The binding site on this target, a DUF2255 family protein from Bacteroidota, poses a mixed chemical problem. Aromatic and aliphatic side chains lie near charged, polar loops, so a binder has to cover greasy surface while accommodating groups that normally face water. Structures and binding outcomes here are all computed predictions, not measurements.

Target sequence: MNPMKQQQFPADFIEYLRSYTLVGVKGGTARETFLNIWMVEVAGRVFARSWAKSNKSWFTAFLEEGAGQLQYGQRVLNVRGVQTHDAELNLLIDDAYKAKYTQEHNLPYVAGITQPEYHYYTMEFIFDGLPA

Starting design, an 88-residue helical minibinder: MSLGEIVKKVLKGDEPKAELVLLPLGGLFQEFEDILKSKDEPSAKEELKELKKNIKEMLKKLVKMKIVTEKKAKELQKKLFKKIDEVQ

Predicted starting complex, target first:
């Protein structure tokens, strides 16, 4: 049995992801406010893609500092961020976006964020405890 | 009034559309806040110019995706740029 079990996301966070379109994200420690982004789940793992391709995005903050926070409702989680490089996983993440954001007004965004160019901008969030 | 609040006001009464506009623009608005914190740095002027260019390009994309009309995009651009120009 592999003892490498990581802390799982709280069950209410996973339920929130399945019920709500937006999660707040904050990469690193420099920014004061959460940015509302789309976020998806694949088999208990949590991912988001950055629309921003700049070197000053929430995505680059996670690349540089490794850690940050997610906000859902009034609750905050500490997370680590790891860039997703797996091509097969990126296709599953595409499918997760298409399955979650199904309302007609979301479809242009789904078509955009599932383009291959956005696979590079894919972050996996790993639960890292509750804030103090 | 923040840049995000300008978007919500221009799109008052269409909150799903305001949410969609803020998805790609919200990050650019955070970059604006970063520039404000360092507005006296030599690079701030060029960073604001690049930010305005990126906002304009994103608004054009949102029109092409039919998320906003050309009329609303022009109104957004005008009001957002007016607020950004207050720093200069």

The binder meets the target mainly through helices 2 and 3. Each trial is compared with the parent sequence, meaning the best design so far.

## Trial 1: L62R

Binder L62, in helix 3, rests against target Y109. After L62R, the binder is predicted to bind far more loosely. No reliable bound arrangement emerges, so arginine's contacts are unknown. A long, charged side chain may be hard to bury beside this ring.

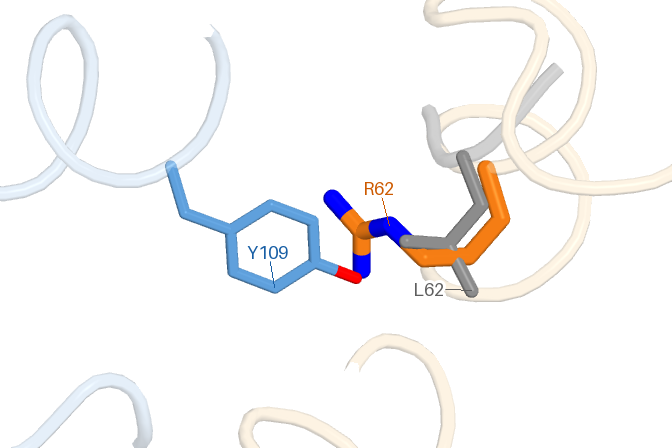
L62R near target Y109, with the old side chain gray, the new one orange and target residues blue. Throughout, dashed lines are the polar contacts of just the one model drawn; the description keeps to bonds found in a majority of the models.

## Trial 2: L23V

Binder L23, in helix 2, lies against target I37, W38 and Y109. Shortening it to valine is predicted to hurt binding. Valine only grazes target L22, N36 and W38, and probably lacks the reach to fill this hydrophobic space.

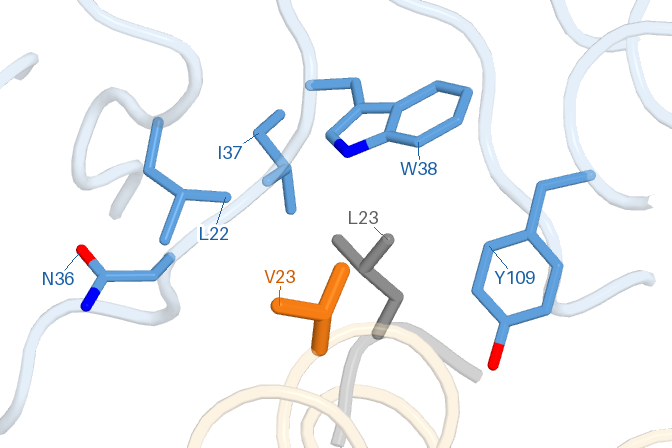
L23V with target L22, N36, I37, W38 and Y109.

## Trial 3: K61P

Binder K61, in helix 3, brushes target W51 and Y118. The modelled interface after K61P is plausibly less stable. Proline keeps no consistent target contact and, lacking a backbone NH, may also distort the helix.

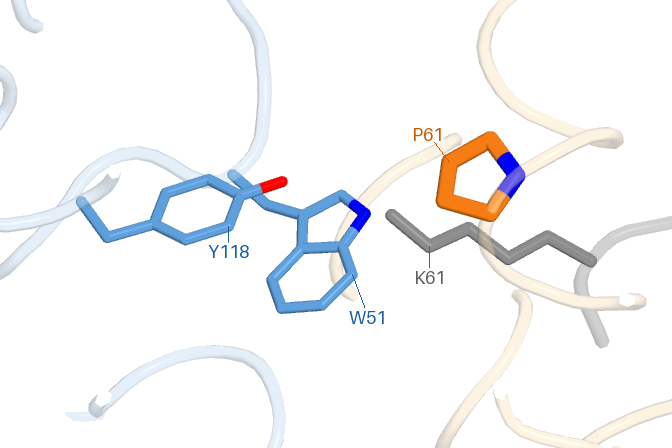
K61P with target W51 and Y118.

## Trial 4: L23A

L23A trims the binder leucine touching target I37, W38 and Y109 to a methyl group. The computed result is a probable impairment. Alanine retains only Y109, suggesting, as valine does, that a small residue leaves the space underfilled.

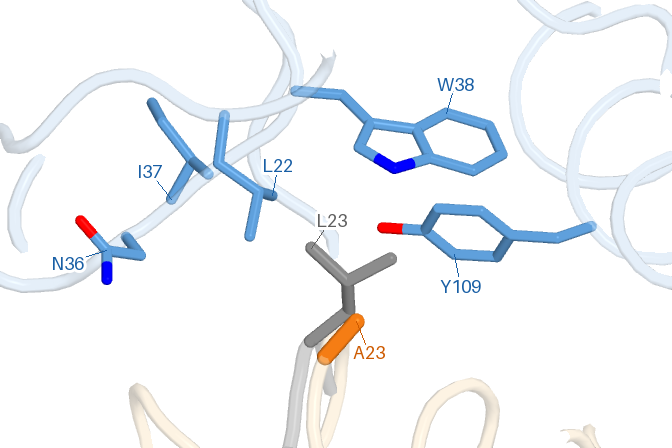
L23A with target L22, N36, I37, W38 and Y109.

## Trial 5: D34Y

Binder D34, in helix 2, forms a salt bridge with target R31. Variant D34Y gives a predicted loss of affinity. Tyrosine lies against target A30, R31 and K56, and binder E33 gains a hydrogen bond to target T33, but these apparently cannot replace the charge pair.

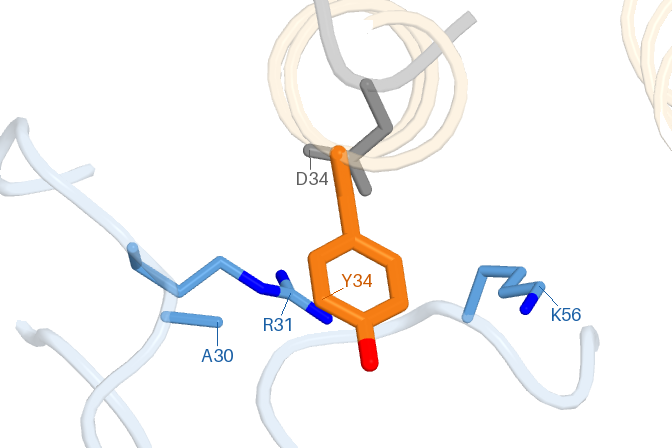
D34Y with target A30, R31 and K56.

## Trial 6: E19Y

Binder E19, in helix 2, touches target L22. Under E19Y, the interaction is expected to be essentially unaffected. Tyrosine contacts target L22, W38, H105 and N106, hydrogen bonding to W38 and N106. Why this brings no benefit is unclear, and the parent sequence keeps E19.

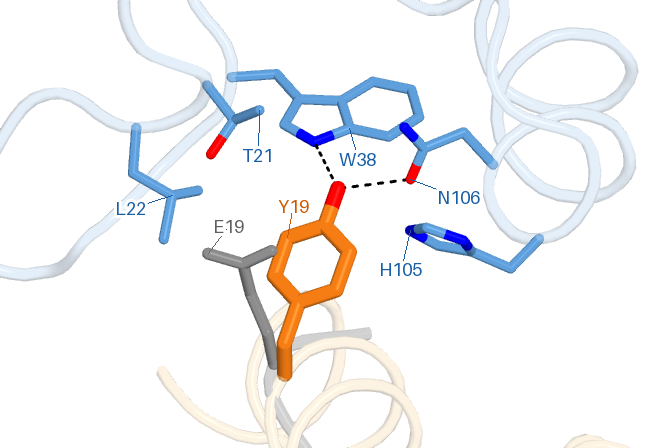
E19Y with target T21, L22, W38, H105 and N106.

## Trial 7: G27F

Binder G27, in helix 2, barely reaches target L35. After G27F, the binder is predicted to bind more loosely. The ring meets target A52, but its bulk may keep the helix from sitting close.

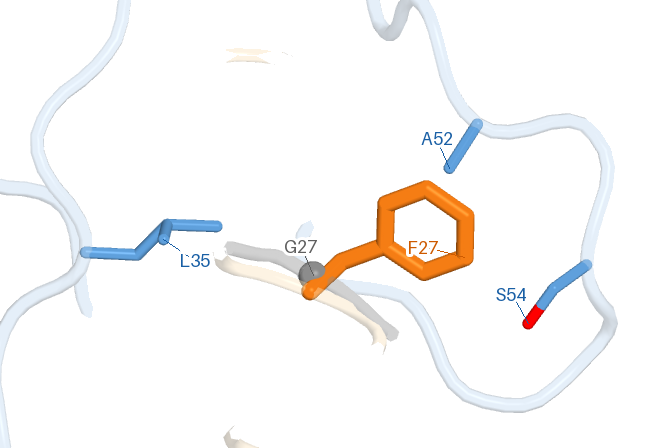
G27F with target L35, A52 and S54.

## Trial 8: Q30M

Binder Q30, in helix 2, lies along target R31 and hydrogen bonds to the backbone of target T33. Methionine here is predicted to hurt binding. It touches target R31, F34 and L35 but does not make that hydrogen bond, the likely cost.

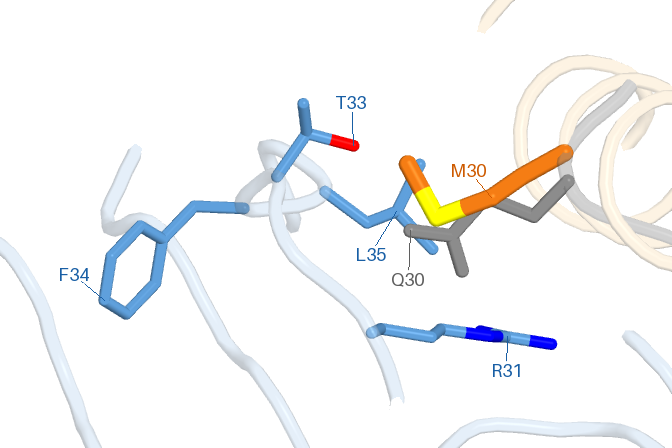
Q30M with target R31, T33, F34 and L35.

## Trial 9: P24M

Binder P24, in helix 2, sits against target Y109. The modelled interface after P24M is plausibly more stable. Methionine keeps Y109 and reaches target W51, although binder L20 loses target H105 and binder M65 loses Y109. A flexible, nonpolar chain probably fits well against both rings, and removing proline may steady the helix. P24M joins the parent sequence.

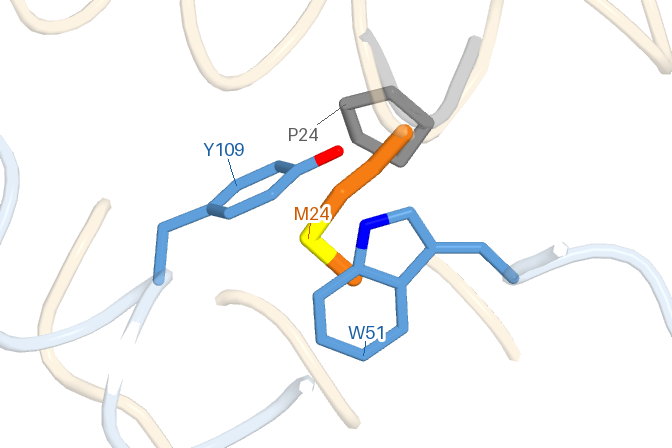
P24M with target W51 and Y109.

## Trial 10: L11F

Binder L11, in helix 1, has no persistent target contact. L11F is a predicted improvement. Phenylalanine also stays off the target, while elsewhere binder E19 and I67 pick up target L22 and Y109 respectively, and binder M58 loses target W51. The effect may be indirect, perhaps through the binder's internal packing. L11F is carried forward alongside P24M.

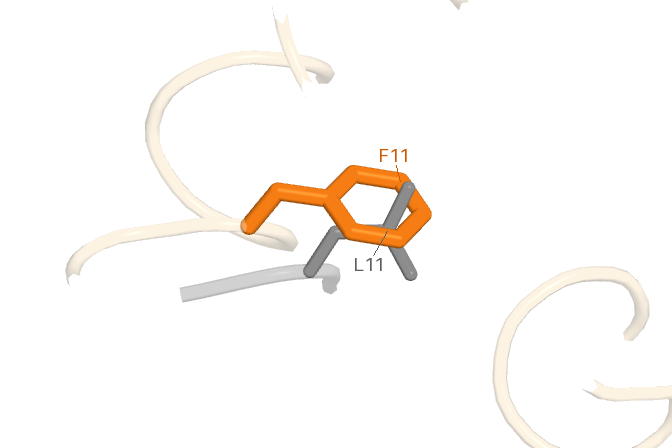
L11F, with no target residue close enough to draw.

## Trial 11: Q30W

Binder Q30 now touches target R31 and L35, hydrogen bonding to R31 and the T33 backbone. Variant Q30W gives a large predicted loss of affinity. Tryptophan contacts target K26, R31, L35 and W58 but makes neither bond, and may be too bulky for this loop.

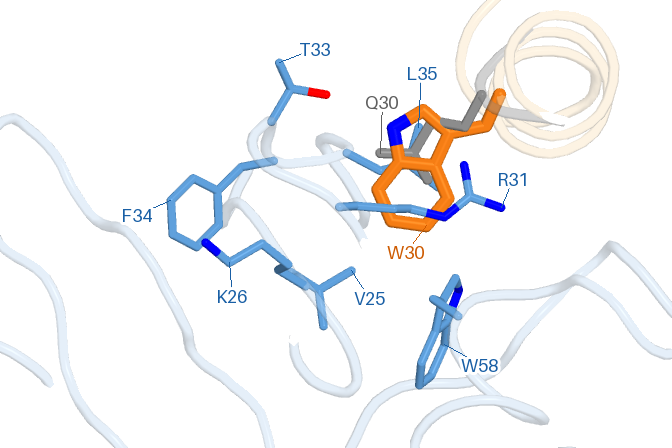
Q30W with target V25, K26, R31, T33, F34, L35 and W58.

## Trial 12: Q30Y

Q30Y replaces the same binder glutamine, bonded to target R31 and T33, with a polar ring. The interaction is expected to be strongly disfavoured. Tyrosine hydrogen bonds to target R31 and the target G27 backbone, and touches target L35, S57 and W58. Like methionine and tryptophan, it loses the T33 bond, suggesting that this particular geometry matters.

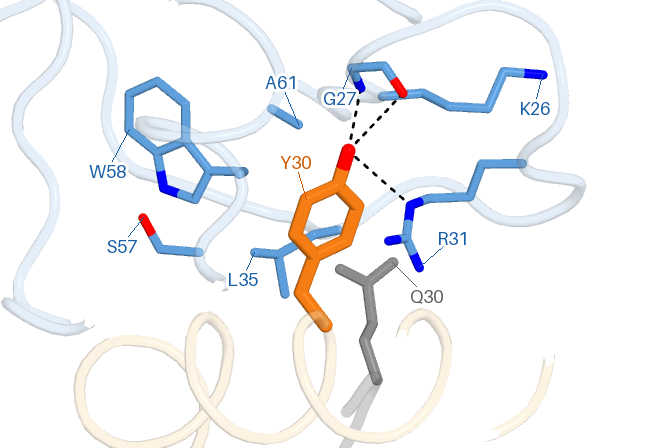
Q30Y with target K26, G27, R31, L35, S57, W58 and A61.

## Trial 13: M65A

Binder M65, in helix 3, leans on target W51 in the current parent sequence. After M65A, the binder is predicted to bind far more loosely. Alanine only skims target P108, and binder K61 loses both target W51 and a hydrogen bond to target Y118. Methionine probably covers hydrophobic surface and helps seat its helix.

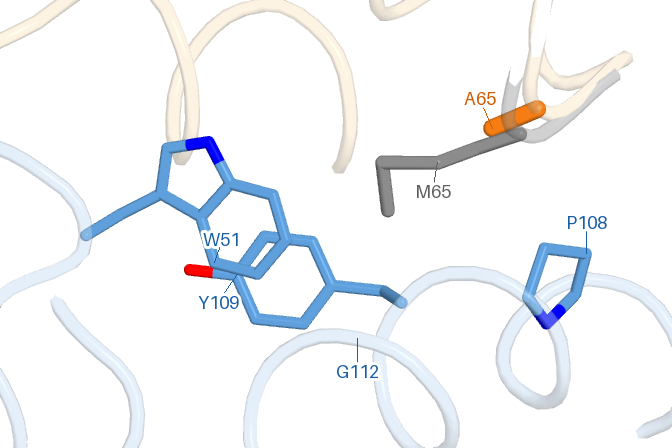
M65A with target W51, P108, Y109 and G112.

## Trial 14: L23E

Binder L23 now contacts target L22, I37, W38 and Y109. Glutamate here is predicted to hurt binding. It touches W38 and hydrogen bonds to its backbone but gives up the other partners. As with valine and alanine, lost hydrophobic coverage is the likely cause, perhaps compounded by burying a charge.

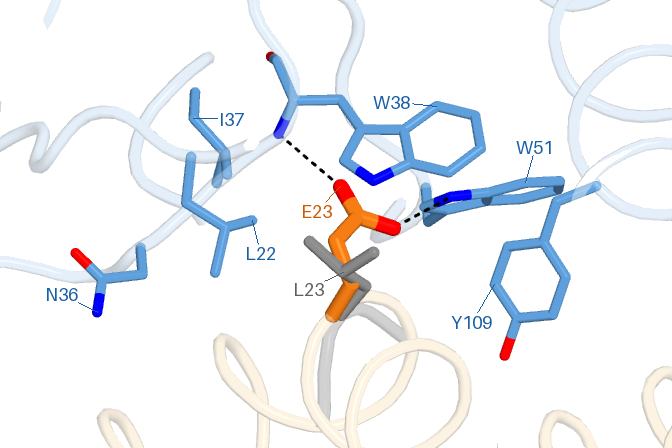
L23E with target L22, N36, I37, W38, W51 and Y109.

## Trial 15: E31R

Binder E31, in helix 2, hydrogen bonds to target S54 and lies against target K56. The modelled interface after E31R is plausibly less stable. Arginine still touches K56, but the S54 bond disappears, as do binder E47's salt bridge to K56 and binder M24's contact with target Y109. Positive charge probably sits poorly beside this lysine.

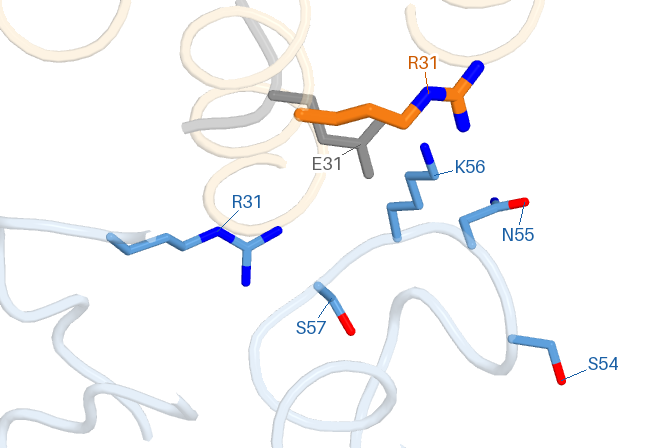
E31R with target R31, S54, N55, K56 and S57.

## Trial 16: L20F

Binder L20, in helix 2, nestles against target W38, H105 and Y109. L20F is a predicted impairment. Phenylalanine keeps these contacts and adds target N106, while binder E19 loses target L22. The contacts offer no clear explanation, though the rigid ring may crowd the site.

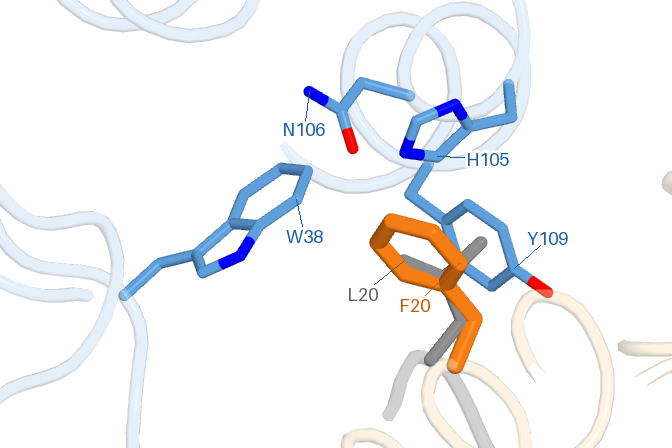
L20F with target W38, H105, N106 and Y109.

## Trial 17: D34N

D34N neutralizes the binder aspartate paired with target R31 while keeping its shape. The variant gives a predicted loss of affinity. Asparagine hardly reaches R31, and a salt bridge gained between binder K37 and target E32 does not compensate. Together with D34Y, this points to the negative charge itself.

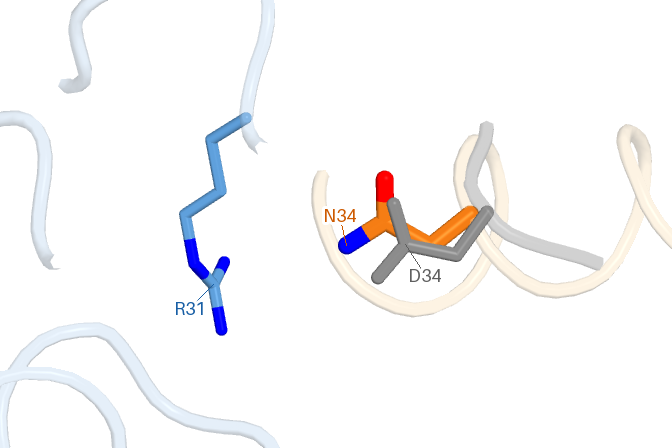
D34N with target R31.

## Trial 18: I67Q

Binder I67, in a loop, rests on target P108 and Y109. Under I67Q, the interaction is expected to be favoured. Glutamine keeps both contacts and adds a hydrogen bond to Y109, which may explain the gain. Elsewhere, binder M58 and L62 regain target W51 and Y109 respectively, while binder L23 loses target L22 and Y109. I67Q is retained.

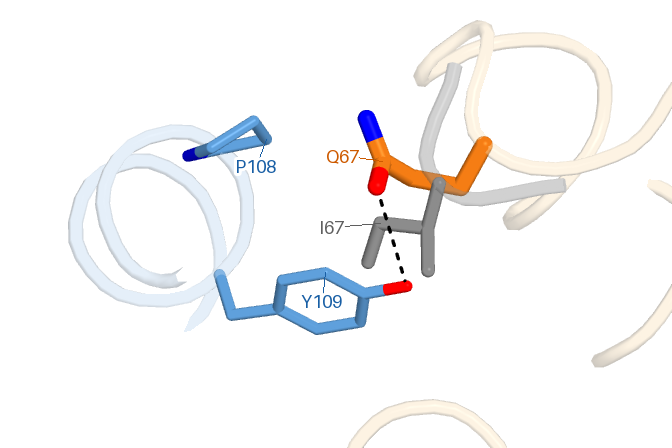
I67Q with target P108 and Y109.

## The resulting design

The best design overall is L11F/P24M/I67Q, predicted to bind far better than the start, with a confidently modelled interface.

Final sequence: MSLGEIVKKVFKGDEPKAELVLLMLGGLFQEFEDILKSKDEPSAKEELKELKKNIKEMLKKLVKMKQVTEKKAKELQKKLFKKIDEVQ

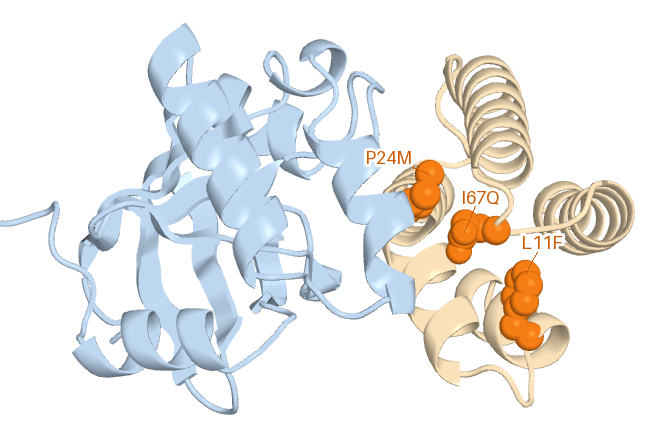
The final complex, with the target pale blue, the binder pale orange and side chains that differ from the start as orange spheres.

## What this target wants

The predictions favour nonpolar side chains of well-matched size over target W38, W51 and Y109. On the binder, that means leucine at 20, 23 and 62 and methionine at 24 and 65. Glutamine at binder position 67 offers Y109 a hydrogen bond, and phenylalanine at 11 appears to help without touching the target.

Along the target's loops, they favour specific polar pairings: binder Q30 with the target T33 backbone, binder D34 with target R31, and binder E31 with target S54 and K56. Binder K61 ends up pairing with target E117 and Y118.

They argue against shrinking binder positions 23 or 65, placing charge at 23 or 62, putting proline at 61, removing the negative charge at 31 or 34, and adding aromatic bulk at 20, 27 or 30. Extra contacts alone do not raise predicted affinity, especially when they displace a well-placed hydrogen bond or salt bridge.